The target was a SLAP domain-containing protein from Bacilli, possibly a single domain of it: MTQTLQFEAAWDKTIANKDREKIKQEFIRVKENLSKEEKIQFTTLGHAINHKGELLVTVLVHNTSNSDFTFHHDTIQYHANGELIAGHIFTIPRLVIEKETSIPWTFIFPKQQILKKEIPSNGVILINKTSISGGFPSSTTDR

The starting binder was a nanobody of 113 residues: DVQLVESGGGLVQPGGSLRLSCAASESIFSIDLMAWYRQGPGEQRELVAVIFPGGETGYADSVKGRFTISRDNAKNMVYLLMSNLRPEDTAVYYCNRNNEDPWGQGTQVTVSS

Co-folded model of the target and the binder:
Amino acid sequence: MTQTLQFEAAWDKTIANKDREKIKQEFIRVKENLSKEEKIQFTTLGHAINHKGELLVTVLVHNTSNSDFTFHHDTIQYHANGELIAGHIFTIPRLVIEKETSIPWTFIFPKQQILKKEIPSNGVILINKTSISGGFPSSTTDR
Amino acid sequence: DVQLVESGGGLVQPGGSLRLSCAASESIFSIDLMAWYRQGPGEQRELVAVIFPGGETGYADSVKGRFTISRDNAKNMVYLLMSNLRPEDTAVYYCNRNNEDPWGQGTQVTVSS
Repeated sequence: MTQTLQFEAAWDKTIANKDREKIKQEFIRVKENLSKEEKIQFTTLGHAINHKGELLVTVLVHNTSNSDFTFHHDTIQYHANGELIAGHIFTIPRLVIEKETSIPWTFIFPKQQILKKEIPSNGVILINKTSISGGFPSSTTDR
Repeated sequence: DVQLVESGGGLVQPGGSLRLSCAASESIFSIDLMAWYRQGPGEQRELVAVIFPGGETGYADSVKGRFTISRDNAKNMVYLLMSNLRPEDTAVYYCNRNNEDPWGQGTQVTVSS
């Protein structure tokens, strides 16, 4: 797998060198362990609450497939400590994630989509989580 | 565009139950996130319960164990069953798709002794 790291144009213009290096180091750390069976995977980089009360979750989005990916009516959930924290449907036409490419992105959950007042660290992003109960841990990463 | 009509609100005593209904003018697809929100006097609208595509549900801590969200995609309906109601549940309740315009007029729930 020849996964590469890219930055979306607006991100590339504005990101501080310190943050760019942190993202690069995290990409290097995880790229060899990405699943070959999943199309889209996420590595959480952090979260924050802005002045509007919105939940910002910053991730590396890994497209490990052989085709470009764009978010179109995709359900995104943020889970922490085994609990659902927030969920929202995203369509992001300006973000095209090329085949075998990882890219940082921030999902912004409106204040009214957040179920919990306290947001634990170390949450994970899930895309289009299925309700198949036979899917014990190894299958919960479907996308 | 989707039109949403909430109904089933009313005046109830503490400990009582109500079932709210949300009728959609267009099909609610199984891929749509639907939710109930509430807004008390002078407050911002807050999420109460959510039902995701595929049927998983989530609840605000203040209502967990007392409220149940469900959907009937064939009838374009979303429901909120409210049990063991408390005065602090008094609010206008709204259903909505993914927290997006448009919004309905809501239905008033008043819990008072």

Residues are numbered sequentially along each chain, not by an antibody scheme. Every structure and outcome here came from computation, not measurement.

Let's begin with the site, a patch of strands and neighbouring loops. The binder's CDR1 lay against target H73, H88 and I89, sharing the last two with CDR3. CDR2 covered target T75, Q77, L84 and G87 and reached K129 and S131, while the framework met the target loop from K111 to K116. We'll compare each variant with the best design up to that point, the template.

## Variant 1: F52→P + N98→G

Binder F52, in CDR2, rested on target T75, Q77, L84 and G87. Binder N98, in CDR3, hydrogen-bonded to target H88 and the I89 backbone. With both changed, the predicted hold was far looser. The binder could not be placed reliably, plausibly because a broad aromatic surface and a polar anchor vanished together.

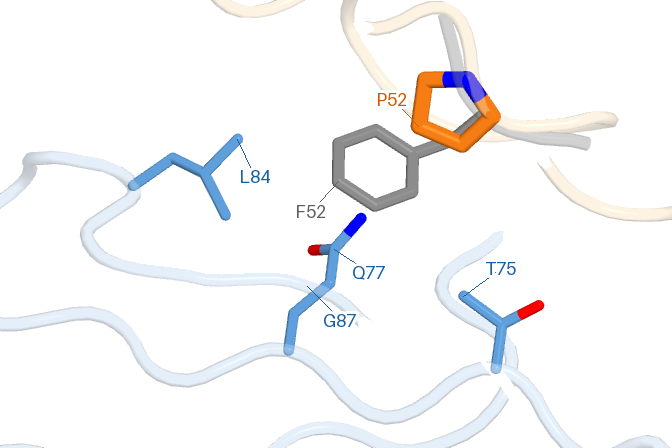
F52→P laid onto the template's pose near target T75, Q77, L84 and G87, with the old side chain gray, the new orange and the target blue. Throughout, dashed lines are the polar contacts of just the one model drawn; the discussion ignores those that don't recur across predictions.

## Variant 2: N99→K

Binder N99, in CDR3, leaned against target Q113. Lysine here weakened predicted binding and left the binding position uncertain. A long, positive side chain may fit poorly beside a target loop already rich in lysines.

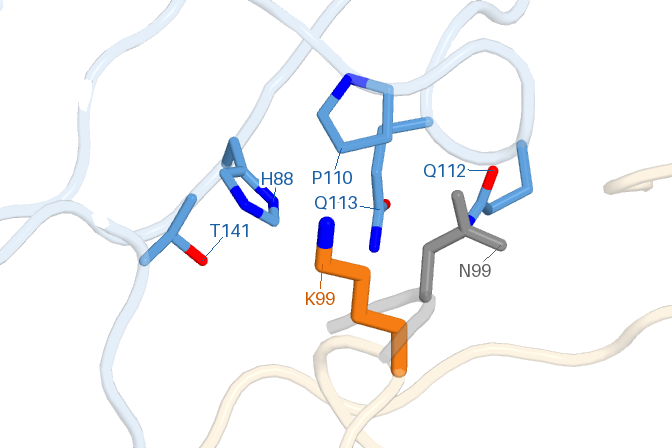
N99→K with target H88, P110, Q112 and Q113.

## Variant 3: L33→I + N98→Y

Binder L33, in CDR1, shared target H88 and I89 with binder N98. For this variant, predicted affinity fell sharply, and no dependable arrangement emerged. Earlier branching at 33 or a bulky ring at 98 might have disturbed that shared patch.

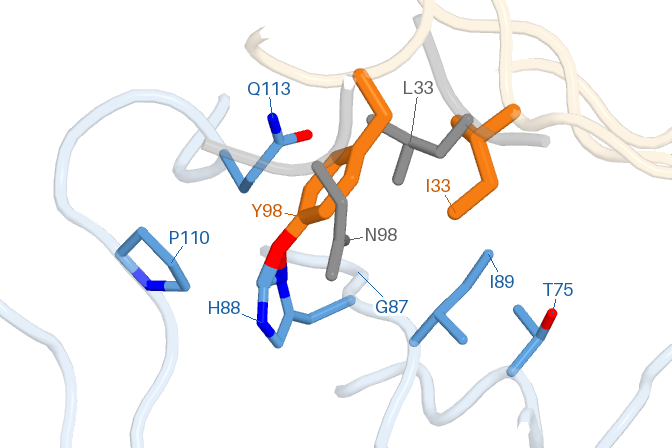
L33→I + N98→Y with target G87, H88, I89 and Q113.

## Variant 4: D32→T + Y59→F

Binder D32, in CDR1, hydrogen-bonded to target H73, while binder Y59, in CDR2, only grazed target L115 and K116. The modelled hold became much looser, with no trustworthy placement. Threonine may have missed the bond to H73, though we cannot exclude a role for the lost tyrosine hydroxyl.

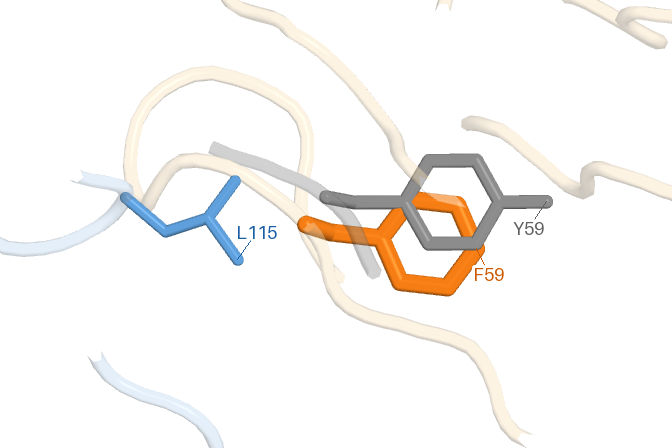
Y59→F with target L115.

## Variant 5: L33→H + E56→N

Binder L33 sat against target H88 and I89. Binder E56, in CDR2, hydrogen-bonded to target Q77 and formed a salt bridge with K129. These substitutions greatly weakened predicted binding and left the interface unresolved. Making a hydrophobic contact polar and removing a paired charge could each have cost something.

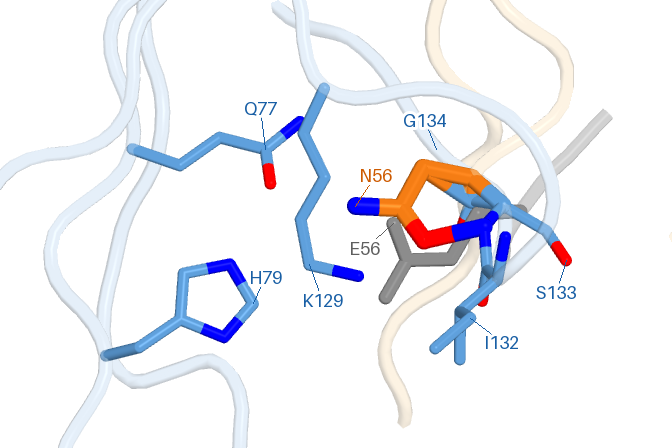
E56→N with target Q77, H79 and K129.

## Variant 6: L33→F + N99→T

Here the binder's contacts with target H88 and I89, through L33, and with target Q113, through N99, were in play. Expected affinity dropped steeply, and the docking was uncertain. Phenylalanine may have been too large, but the threonine could also have contributed.

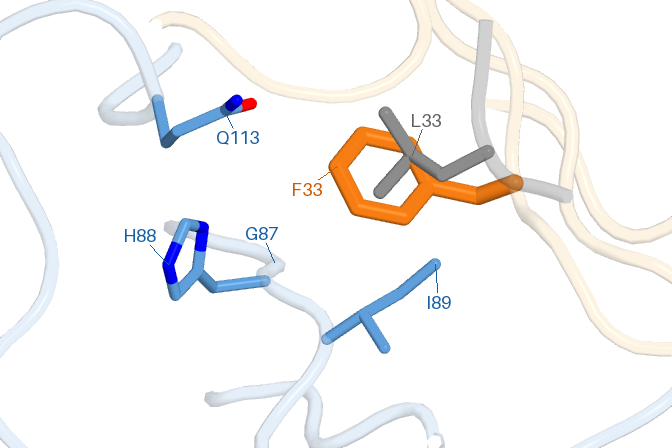
L33→F with target G87, H88, I89 and Q113.

## Variant 7: L33→N

This time the binder's leucine against target H88 and I89 changed alone. The predicted hold was far looser, with no reliable fit. Asparagine is close to leucine in size but polar, which suggests that hydrophobic contact mattered here.

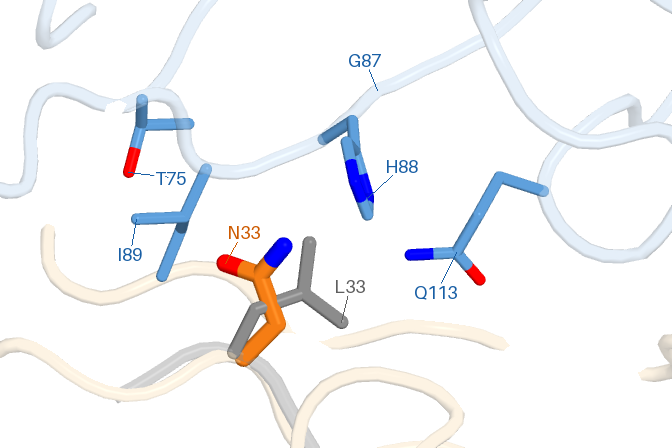
L33→N with target T75, G87, H88 and I89.

## Variant 8: D32→E + L33→V

Binder D32 bonded to target H73, and its neighbour L33 touched target H88 and I89. Lengthening one and shortening the other greatly weakened computed binding. No convincing complex formed. Since charge and hydrophobic character were preserved, reach and shape probably mattered at one or both positions.

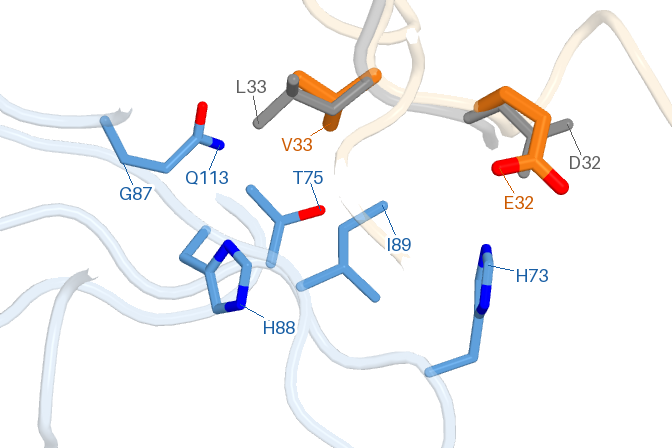
D32→E + L33→V laid onto the template's pose, with target H73, H88 and I89.

## Variant 9: G54→N + G55→D

In the binder's CDR2, the G54 backbone hydrogen-bonded to target S131, while G55 had no lasting contact. Predicted affinity rose, and this variant became the template.

N54 kept the S131 bond, lay against target K129 and hydrogen-bonded to its backbone. D55 found no steady partner, and binder N98 lost its contacts with target H88 and its bond to I89. The added grip on K129 may have outweighed those losses, although neither substitution was tested alone.

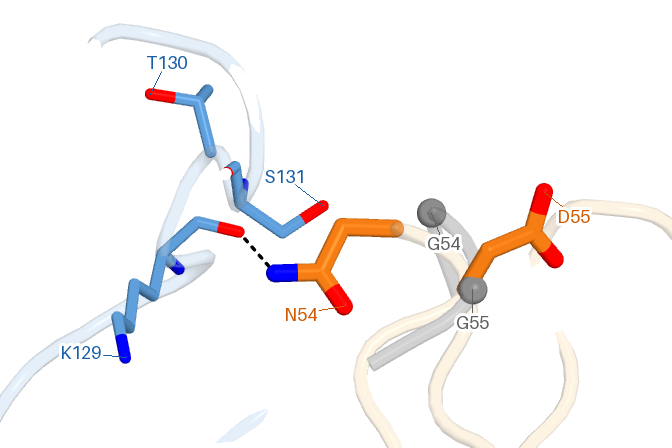
G54→N + G55→D with target K129, T130 and S131.

## Variant 10: M34→L

Binder M34, in CDR1, made no persistent contact with the target. With leucine, the modelled hold was tighter, and the substitution joined the template. L34 made no such contact either, so its contacts do not explain the gain. Better packing beneath the loop is one possibility.

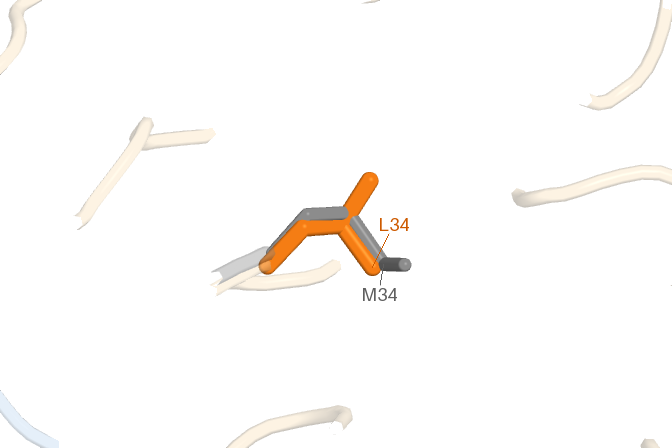
M34→L, with no target residue close enough to draw.

## Variant 11: N54→H + E56→W

In this template, binder N54 bonded to the target's K129 backbone and touched T130, while binder E56 held target Q77 and K129. The two substitutions greatly weakened predicted binding, leaving the placement doubtful. The rings may have crowded this polar corner, and tryptophan could not supply the salt bridge.

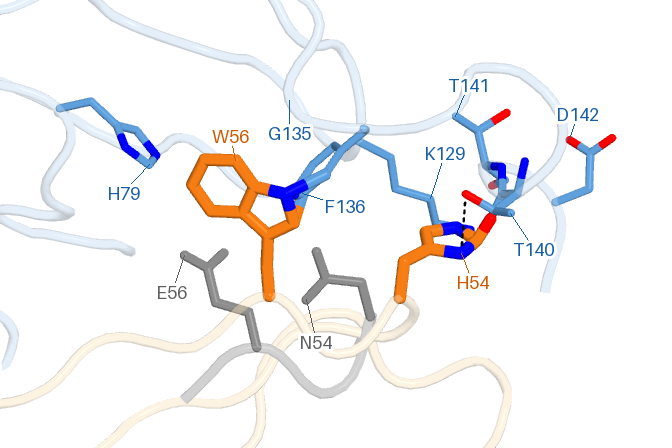
N54→H + E56→W with target H79, K129, G135 and F136.

## Variant 12: F52→Y + Y59→N

Binder F52 covered target T75, Q77, L84 and G87, and binder Y59 brushed target L115. Computed affinity fell a long way, and no clear binding mode remained. Burying a hydroxyl at 52 could have been costly, as could losing the ring at 59.

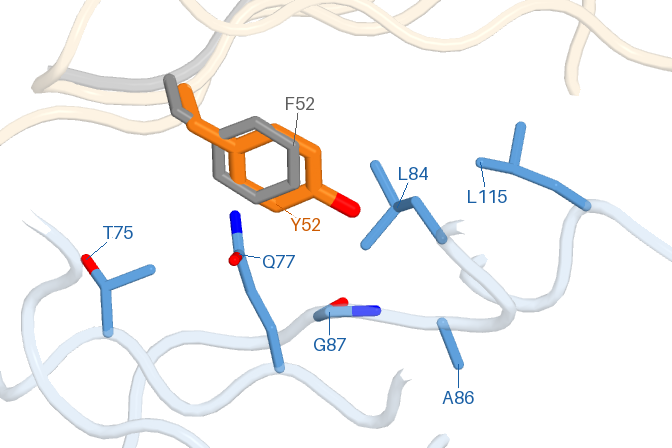
F52→Y with target T75, Q77, L84 and G87.

## Variant 13: G58→T + N98→L

Binder G58, in CDR2, skimmed target L84 and L115. Binder N98 had, in this template, regained its bonds to target H88 and I89. The predicted hold became far looser.

T58 pressed against L84 and L115, L98 met target G87, and the binder shifted. It gained contacts elsewhere, but CDR1 lost its bonds to target H73 and its contact with H88. Leucine cannot replace asparagine's hydrogen bonds, and threonine's added bulk may also have displaced the binder.

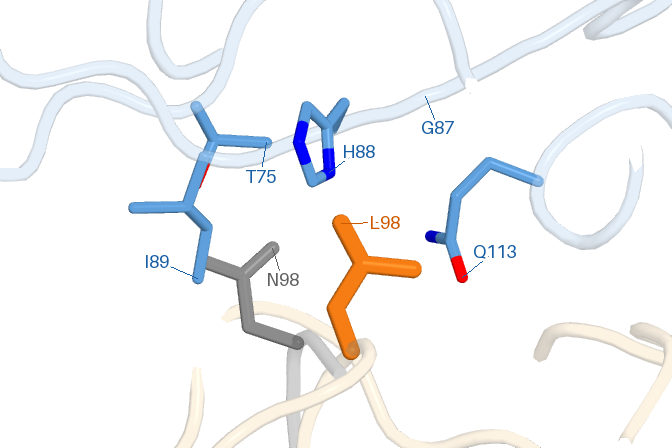
N98→L, with the old binder laid onto the new pose, near target G87, H88 and I89.

## Variant 14: N54→P + E56→D

Binder N54 bonded to the target's K129 backbone, and binder E56 paired with that lysine's charge. These substitutions strongly weakened expected binding.

D56 kept the salt bridge and the bond to target Q77, and binder D55 gained bonds to target S131. But P54 touched only target T130, binder D32 lost target H73, and binder N98 no longer rested against target I89. Preserving the charge pair was apparently not enough.

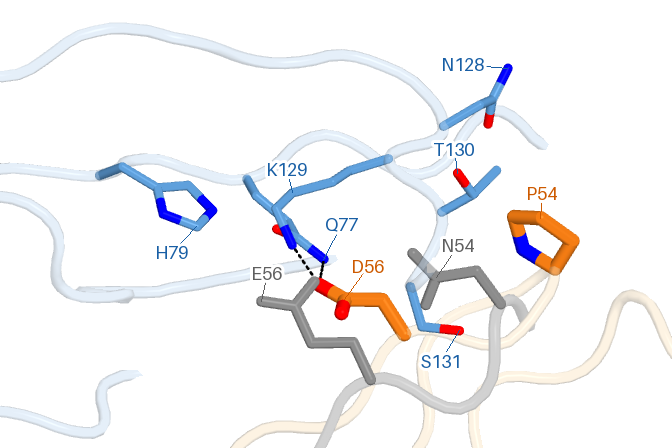
N54→P + E56→D with target Q77, K129, T130 and S131.

## Variant 15: P53→I

Binder P53, in CDR2, made only glancing contact with target T75. Predicted affinity stayed about level, so the template was kept.

I53 just reached target R143. Binder Y59 and N98 gained hydrogen bonds to target K116 and Q113 respectively, and binder K64 gained a salt bridge to target E83. Meanwhile CDR1 lost both bonds to target H73, and binder F52 left target G87. Gains and losses may have cancelled.

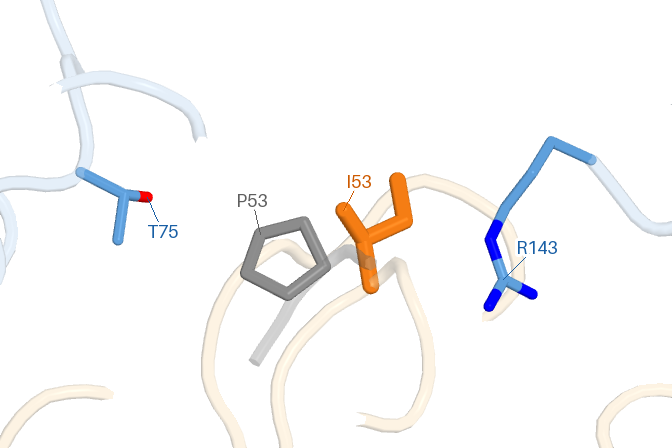
P53→I with target T75 and R143.

## Variant 16: D32→K + P53→I

Binder D32 hydrogen-bonded to target H73, and binder P53 lightly touched target T75. The predicted hold was tighter, and both substitutions were carried forward.

K32 bonded to the H73 backbone, while I53 had no steady contact. The previous variant's three new polar links reappeared, and binder I31 again lost its bond to H73. Since I53 alone changed the outcome little, lysine probably tipped the balance by keeping CDR1 tied to H73, at least with I53 present.

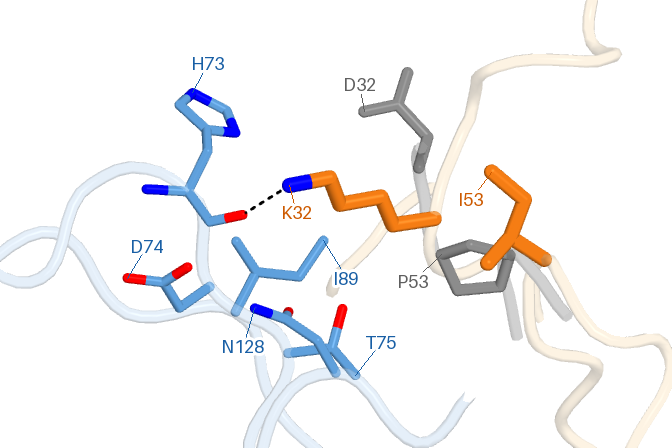
D32→K + P53→I with target H73, D74 and T75.

## What the predictions favored

The best design carried D32→K + M34→L + P53→I + G54→N + G55→D. Its interface was confidently modelled, and it was predicted to bind far better than the start.

Its sequence was: DVQLVESGGGLVQPGGSLRLSCAASESIFSIKLLAWYRQGPGEQRELVAVIFINDETGYADSVKGRFTISRDNAKNMVYLLMSNLRPEDTAVYYCNRNNEDPWGQGTQVTVSS

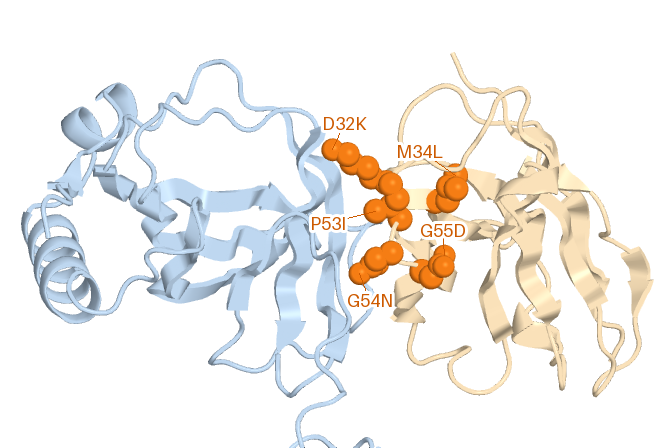
The whole final complex, with the target pale blue, the binder pale orange and the side chains that differ from the start as orange spheres.

So what did this target want? On the strands, the predictions favored binder leucine 33 against target H88 and I89, a hydrogen-bonding asparagine at 98, and phenylalanine 52 over target T75, Q77, L84 and G87. Around target K129, they favored glutamate at 56 for the charge and asparagine at 54, introduced with D55, for the backbone. They also favored lysine at 32, alongside I53, to reach target H73, and leucine at 34 away from the contact surface.

The target loop from K111 to K116 was held by binder Y37, Q44, L47, D61, N99 and the Y59 backbone, though the first four were never varied.

The predictions argued most directly against polar asparagine at 33 and lysine at 99. Every variant that altered 52, 56 or 98, or reshaped the hydrophobic side chain at 33, also fared far worse, but each carried two substitutions, so the blame could not be assigned to either one.